The surface this binder covers on SdhE, a bacterial FAD assembly factor, is made of helices, neighbouring loops and the tail of the chain. It mixes hydrophobic side chains with charged and polar ones.

Target sequence: MEHDLIVNHLTKLHWACRRGMLELDVLLGNFLKEAYPGLPVEEKKIFVELLECADTDLFAWLLGQEKPAEGKFAKITEAIRCHAQSRVQL

Starting design, a helical minibinder of 88 residues: QRFRRESEEERERIRRRLERRFERVIRRMERLKERKREGGDEEEIRREFAEINLQFYLTVLIAQHPGFAEYFRELIEAFLRIAREVQQ

The predicted pose of the binder on its target:
């Protein structure tokens, strides 16, 4: 299936993470570089599916206060948010 | 030709967006402080506090992108003061 092929295609994944909005680019790009390689294959597939969602949904889930309507995205969006928090230096 | 000017305009748009996000989390934390003082539900307050903090740290992460960090020092300090008051 197309999602399985994309899981191992770093160039396409990098392109899919570039949304043209700095907030999303930073969160998704850092996660792809730093956390995605260590994910189980099943979570990698879910991340690839997440990248197919609209920018407005991604913004609401990662930067806003909305939980994903689809339960399969709950774990991965929380992982992205937690990874971003772990990078903050005050 | 226009790339340098568009890049500067884009950075200013991002800066204003980040400023609004900092102001929003500050207002949310101020309102949460008021809810706690009025005797709101402790579990709901704890959950909202964690969510506001996450939003704050996400905003700080984005603001640490080159060229923005010093613009937001006072807003960051203001948020941290209010957050400590909520924890007391």
């Amino acid at each position: 299936m197309e999602h399985d092929l994309i899981v191992n295609h770093l160039t396409k994944l990098h392109w899919a993470c570039r949304r043209g909005m700095l907030e999303l680019d930073v969160l998704l790009g850092n996660f792809l570089k730093e956390a995605y390689p260590g994910l189980p294959v099943e979570e990698k597939k879910i991340f690839v599916e997440l990248l197919e969602c609209a920018d407005t949904d991604l913004f609401a889930w990662l930067l806003g206060q909305e939980k994903p309507a689809e339960g399969k995205f709950a774990k991965i969006t929380e992982a992205i948010r937690c990874h971003a928090q772990s990078r903050v230096q005050l | 030709q226009r790339f340098r000017r568009e890049s500067e305009e884009e950075r200013e748009r991002i800066r204003r967006r980040l400023e609004r996000r900092f102001e929003r989390v500050i207002r949310r934390m101020e309102r949460l402080k008021e809810r706690k003082r009025e005797g709101g539900d402790e579990e709901e307050i704890r959950r909202e506090f964690a969510e506001i903090n996450l939003q704050f740290y996400l905003t700080v992460l984005i603001a640490q992108h080159p060229g923005f960090a010093e613009y937001f020092r006072e807003l960051i300090e203001a948020f941290l003061r209010i957050a400590r008051e909520v924890q007391q």

All structures and effects on binding here are computed predictions, not measurements. Every mutation is in the binder and is made on the running best. At first that is the starting design, which the prediction cannot place on the target with confidence.

## Design 1

How would Arg17 to Pro, in the binder's first helix, change its engagement with the target?

Result: It weakens predicted engagement. Neither version docks reliably, so contacts offer no explanation, but proline lacks a backbone NH and may disrupt the helix.

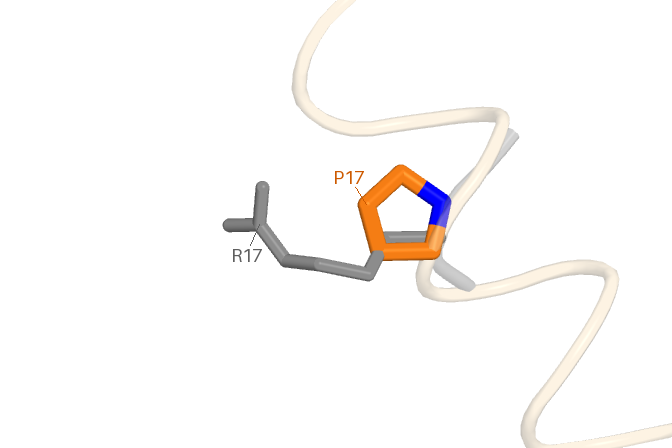
Arg17 to Pro, with the old binder laid onto the new pose, old side chain gray and new orange; target residues, blue in these close-ups, are too distant to be drawn. Dashes in these pictures mark polar contacts in a single prediction; the text follows the consensus of the predictions, so the two can differ.

## Design 2

Should we expect Leu58 to Arg, in the second helix, to boost binding?

Result: No, a decline is predicted. The binder's placement stays uncertain. A long, charged side chain may be a poor substitute for a hydrophobic one here.

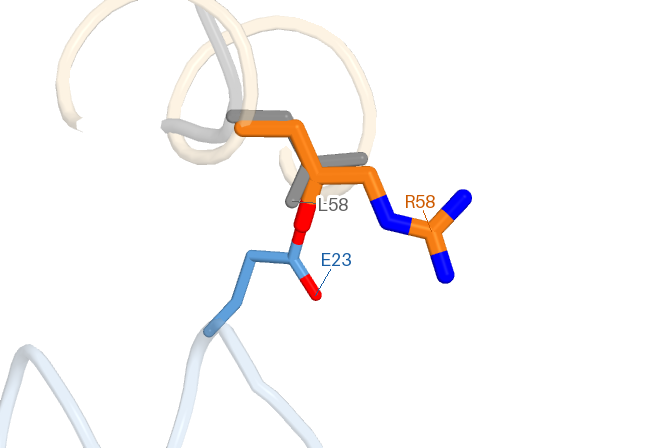
Leu58 to Arg, with the old binder laid onto the new pose and target Glu23 shown.

## Design 3

True or false: the Glu48 to Asp variant, altered in the second helix, binds less tightly than the running best.

Result: False; predicted binding is roughly equal. The side chain shortens but keeps its negative charge, and no dependable pose emerges. Glu48 stays.

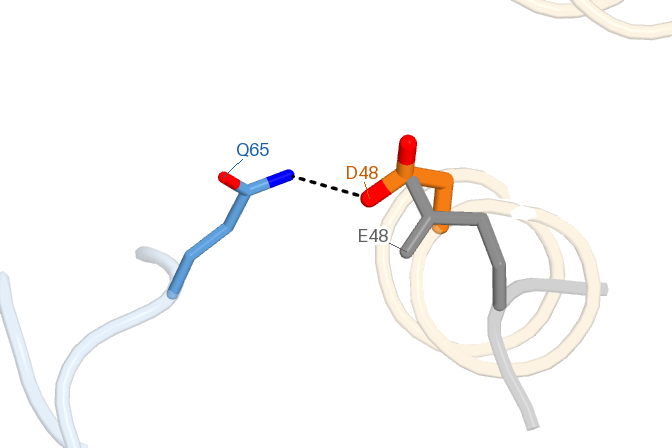
Glu48 to Asp, with target Gln65.

## Design 4

How would Ile62 to Leu, in the second helix, change engagement?

Result: It leaves modelled engagement about the same. Moving the branch preserves size and hydrophobicity, and the docking remains unresolved. Ile62 stays.

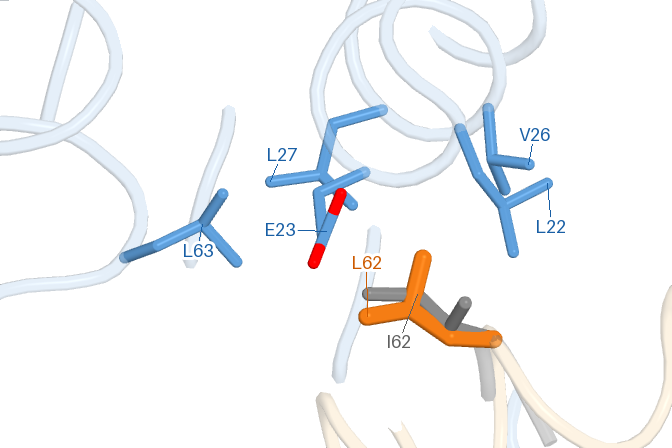
Ile62 to Leu, with target Leu22, Glu23, Val26, Leu27 and Leu63.

## Design 5

Should we expect a boost from Ile14 to Tyr, in the first helix, together with Leu58 to Met?

Result: No, expect a decline. One mutation adds a bulky ring and the other a flexible, unbranched chain. With both changed and no trustworthy pose, neither can be singled out.

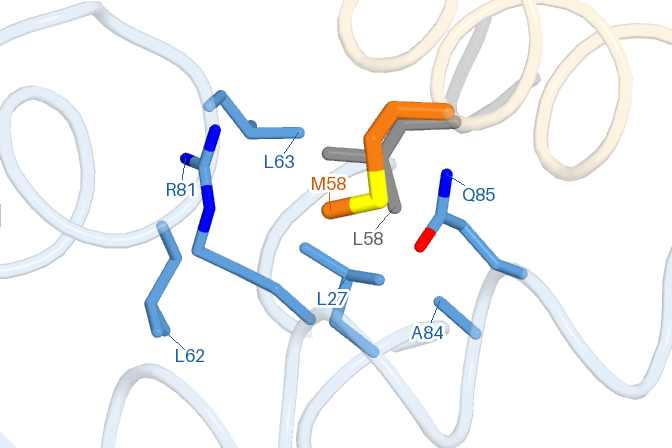
Leu58 to Met, with target Leu27, Leu62, Leu63, Arg81, Ala84 and Gln85.

## Design 6

True or false: combining Arg21 to Val, in the first helix, with Tyr57 to Val, in the second, loosens binding.

Result: True, it is predicted to bind less tightly. Valine is small and forms helices reluctantly, which could matter at either site, but there are no reliable contacts to consult.

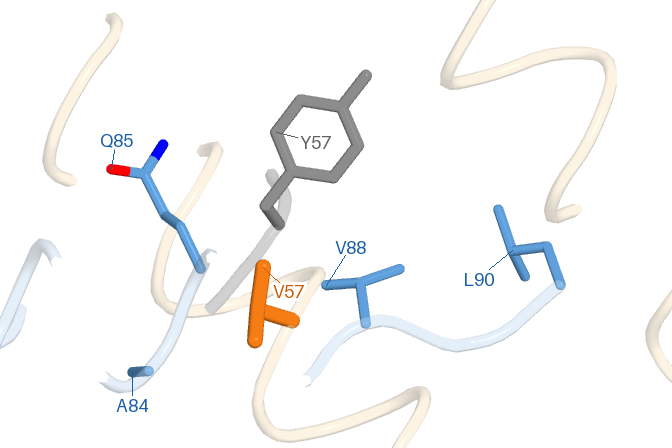
Tyr57 to Val, with target Ala84, Gln85, Val88 and Leu90.

## Design 7

How would Ile62 to Val, together with Phe68 to Leu in a binder loop, change engagement?

Result: Computed engagement hardly moves. Both side chains shrink while staying hydrophobic, and the binder still has no settled position. The starting design remains the running best.

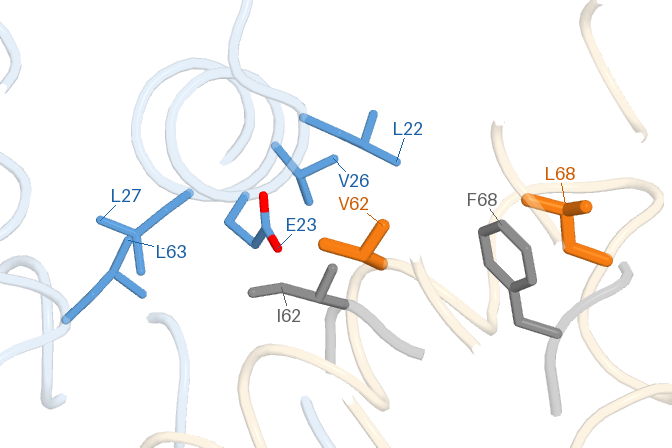
Ile62 to Val and Phe68 to Leu, with target Leu22, Glu23, Val26, Leu27 and Leu63.

## Design 8

Should we expect Leu54 to Gln, in the second helix, to boost binding?

Result: Yes, a boost is predicted, and the binder now docks with confidence. Gln54 hydrogen-bonds to the target's Glu78 and Arg81 and rests against Arg81. An amide can both donate and accept hydrogen bonds, so it probably suits these opposite charges better than leucine, which does neither. Gln54 is carried forward.

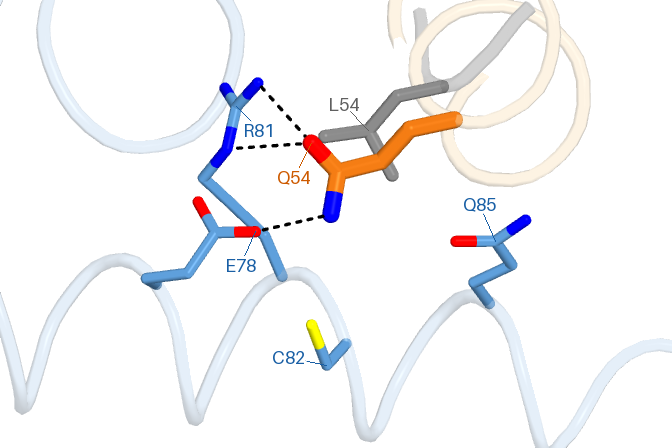
Leu54 to Gln, with target Glu78, Arg81, Cys82 and Gln85.

## Design 9

True or false: the Leu58 to Ile variant binds less tightly than the running best.

Result: False; it is predicted to bind far more tightly. Leu58 lies against the target's Arg81. Ile58 keeps that contact and also reaches target Leu27, while binder Val60 picks up target Leu90. The two isomers differ only in where they branch, so a better hydrophobic fit is the likely cause. Ile58 is kept.

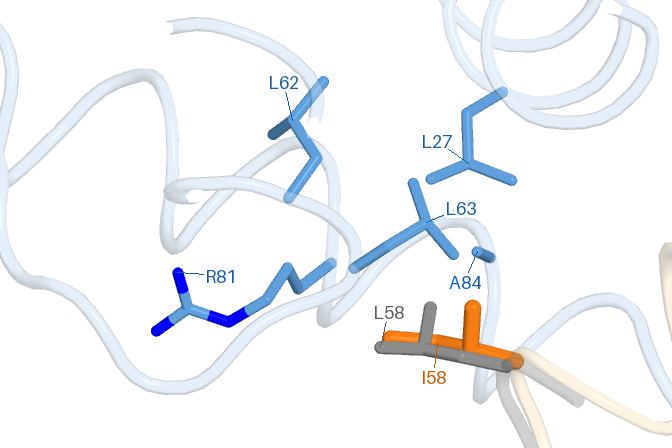
Leu58 to Ile, with target Leu27, Leu62, Leu63, Arg81 and Ala84.

## Design 10

How would Ile62 to Val, on its own, change engagement?

Result: It weakens predicted engagement. Ile62 touches the target's Leu22, Glu23 and Leu27. The shorter valine no longer reaches Leu27, and binder Val60 loses target Leu90. This mutation was part of a neutral pair in design 7, perhaps because there was then no settled interface to damage. Ile62 stays.

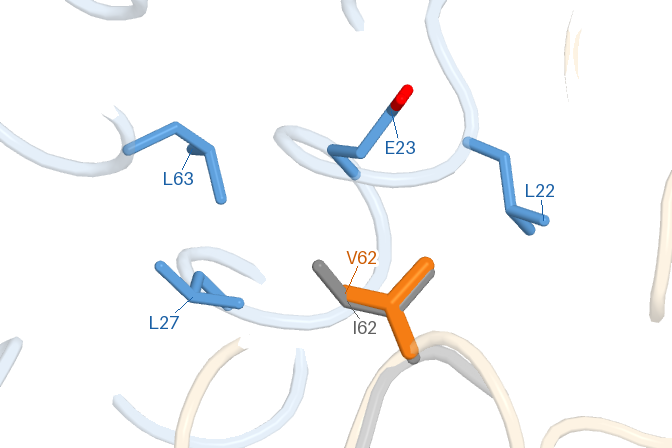
Ile62 to Val, with target Leu22, Glu23, Leu27 and Leu63.

## Design 11

Should we expect Ile14 to Val to boost binding?

Result: Yes, the model predicts a boost. Both side chains sit against the target's Leu22, so the contacts do not explain the gain. Val14 joins the running best.

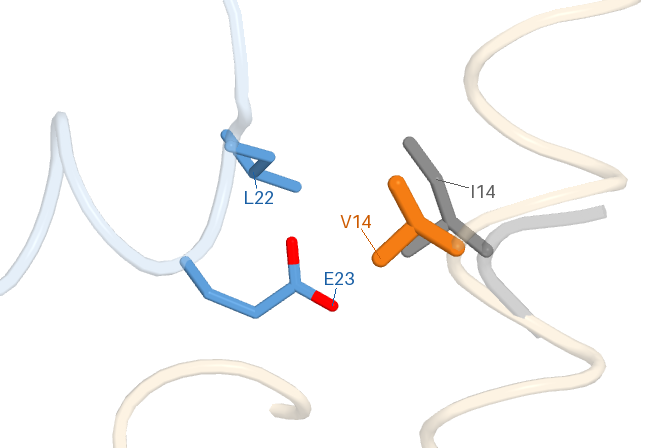
Ile14 to Val, with target Leu22 and Glu23.

## Design 12

True or false: the Tyr57 to Lys variant binds less tightly than the running best.

Result: False; modelled binding is roughly equal. Tyr57 lies across the target's Gln85, Val88 and Leu90. Lysine keeps Gln85 and Val88 but gives up Leu90, as does binder Ile76. Its long hydrocarbon stem may stand in for much of the ring. Tyr57 is retained.

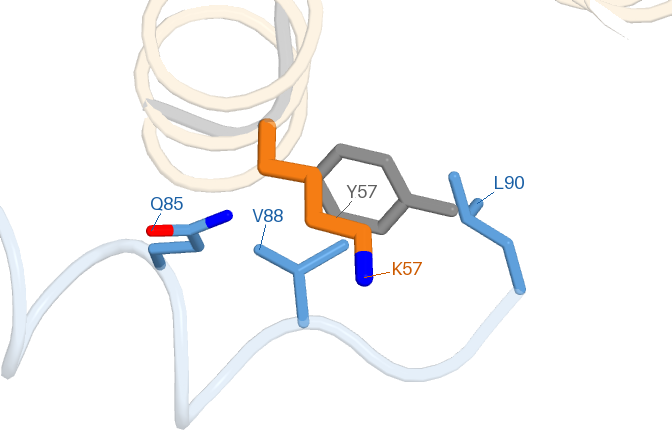
Tyr57 to Lys, with target Gln85, Val88 and Leu90.

## Design 13

How would Glu51 to Leu with Phe56 to Leu, both in the second helix, change engagement?

Result: Together they weaken computed engagement. Position 51 only grazes the target's Gln65 either way. Phe56 packs against target Leu90, which the smaller leucine merely brushes. That lost packing is a plausible cause, though neither mutation is tested alone. Both are dropped.

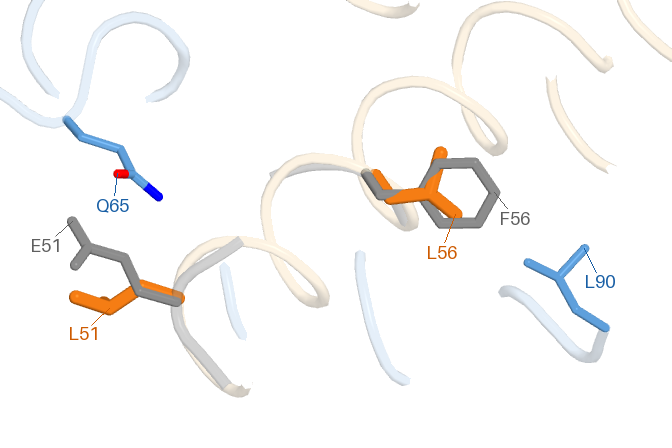
Phe56 to Leu and Glu51 to Leu, with target Gln65 and Leu90.

## Design 14

Should we expect Gln55 to Arg, in the second helix, to boost binding?

Result: No, expect essentially no change. Gln55 skims the target's Leu63, Gly64, Gln65 and Arg81. Arginine hydrogen-bonds to the backbone of Gly64 and leans on Gln65, yet these closer contacts bring no clear predicted benefit. The running best keeps Gln55.

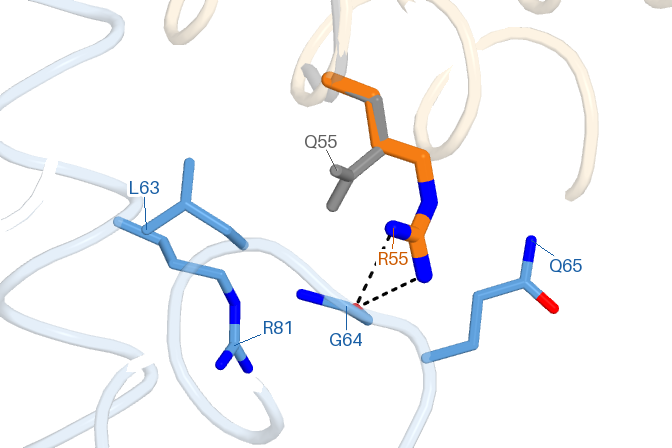
Gln55 to Arg, with target Leu63, Gly64, Gln65 and Arg81.

## Design 15

True or false: the Gln55 to Thr variant binds less tightly than the running best.

Result: False; predicted binding is about level. The short threonine retains only a faint touch on the target's Arg81, which suggests that glutamine's glancing contacts contribute little. Threonine is not adopted.

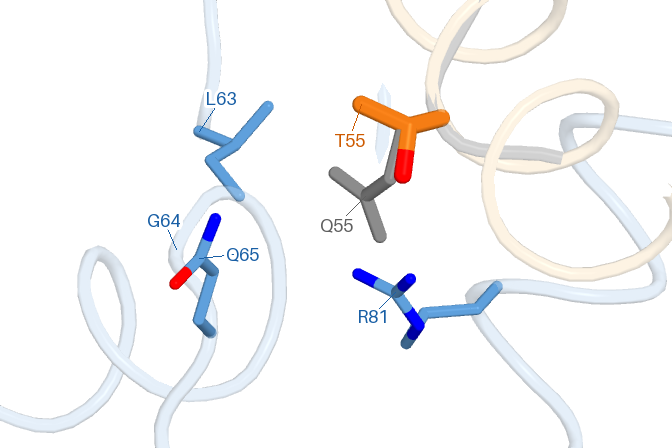
Gln55 to Thr, with target Leu63, Gly64, Gln65 and Arg81.

## Design 16

How would Ile58 to Asp change engagement?

Result: It weakens predicted engagement severely. Ile58 packs against the target's Leu27 and Arg81, whereas with aspartate the binder can no longer be placed reliably. A negative charge might seem a good partner for Arg81, but burying it beside Leu27 is probably costly. Arginine also fared poorly here, consistent with a site that disfavors either charge. Ile58 stays.

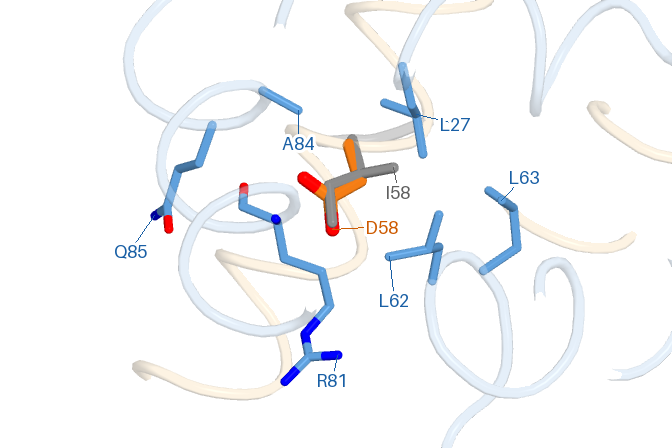
Ile58 to Asp, with the variant laid onto the earlier design's pose among target Leu27, Leu62, Leu63, Arg81, Ala84 and Gln85.

## Design 17

Should we expect Arg21 to Leu together with Gln55 to Arg to boost binding?

Result: Yes, a boost is predicted, and both are carried forward. Arg21 touches the target's Leu63 and hydrogen-bonds to its backbone. Leu21 gives up that bond but packs against both Phe59 and Leu63, a hydrophobic patch that should suit it.

In place of glutamine's light contacts, Arg55 hydrogen-bonds to the target backbone at Trp61, Gly64 and Glu66. It also lies against Gly64 and Arg81, despite sharing the latter's charge. Elsewhere, binder Arg17 gains target Met21 and Phe59, and binder Arg24 gains target Gln65. Binder Leu61 loses target Arg87, and binder Phe68 loses target Leu22.

Arg55 alone was neutral, so the gain presumably needs Leu21, but whether leucine would suffice by itself is untested.

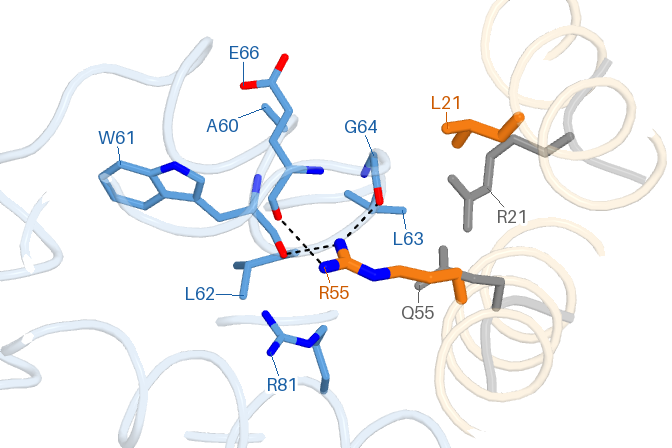
Gln55 to Arg and Arg21 to Leu, with target Ala60, Trp61, Leu62, Leu63, Gly64, Glu66 and Arg81.

## Design 18

True or false: the Leu61 to Ile variant, altered in the second helix, binds less tightly than the running best.

Result: True, it is predicted to bind far less tightly. Leu61 contacts the target's Ala84 and Val88, and isoleucine trades Ala84 for Arg87. Binder Arg55 also shifts a backbone hydrogen bond from target Glu66 to Leu62. Branching close to the backbone may seat the helix less well here, though such modest shifts hardly explain so large a drop. The swap that helped at position 58 does not transfer, and Leu61 stays.

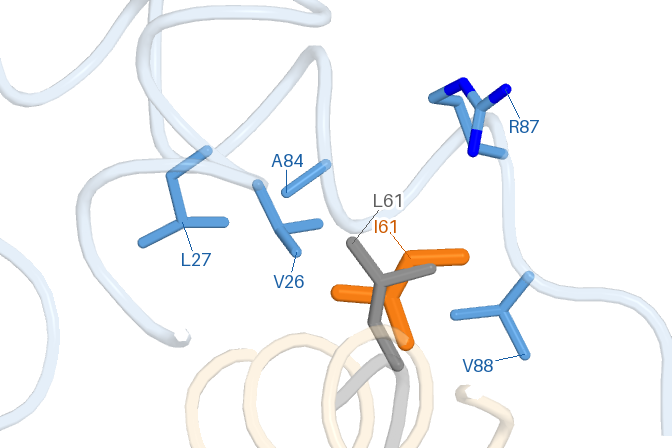
Leu61 to Ile, with target Val26, Leu27, Ala84, Arg87 and Val88.

## Design 19

How would Glu51 to Asp change engagement?

Result: It leaves predicted engagement essentially unchanged. Either acid makes only slight contact with the target's Lys67, suggesting a peripheral position. Binder Arg55 gains contact with target Gln65, to no evident effect. Glu51 is retained.

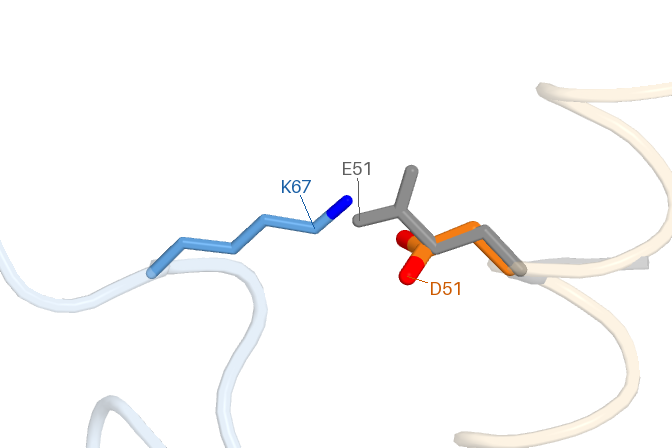
Glu51 to Asp, with target Lys67.

## What the target wants

The overall best is design 17, which carries Ile14 to Val, Arg21 to Leu, Leu54 to Gln, Gln55 to Arg and Leu58 to Ile. It has a confidently modelled interface and is predicted to bind far better than the starting design.

Final sequence: QRFRRESEEERERVRRRLERLFERVIRRMERLKERKREGGDEEEIRREFAEINQRFYITVLIAQHPGFAEYFRELIEAFLRIAREVQQ

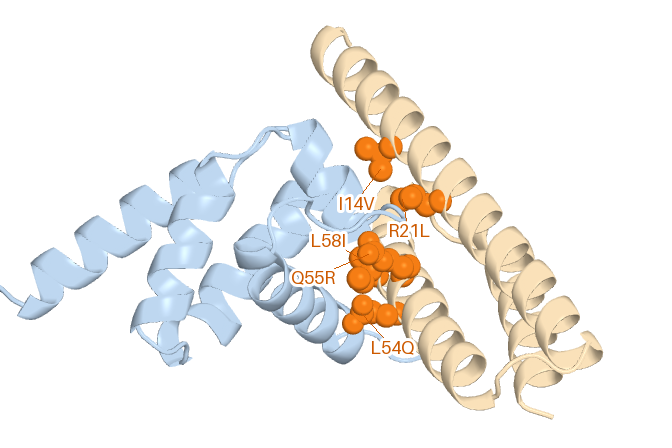
The whole final complex, with the target pale blue, the binder pale orange and the side chains that differ from the start as orange spheres.

The predictions favor precisely shaped hydrophobic side chains along the binder's second helix: Ile58 against target Leu27, Leu63 and Arg81, Leu61 against Ala84 and Val88, and Ile62 against Leu22, Glu23 and Val26. Binder Phe56, Tyr57 and Val60 cover the target's tail around Val88 and Leu90, with lysine tolerated at 57.

Beside this core, they favor an amide at binder position 54, where glutamine hydrogen-bonds to target Glu78, Arg81 and Gln85. On the first helix, they favor the small Val14 against target Leu22, and Leu21 against target Phe59 and Leu63, at least when paired with Arg55. Binder Arg17 adds a salt bridge to target Glu23. Position 55 accepts varied polar side chains, and either acid serves at 51.

In the binder, the predictions argue against a charge at 58, isoleucine at 61, shortening Ile62 to valine, proline at 17 and, less certainly, trimming Phe56.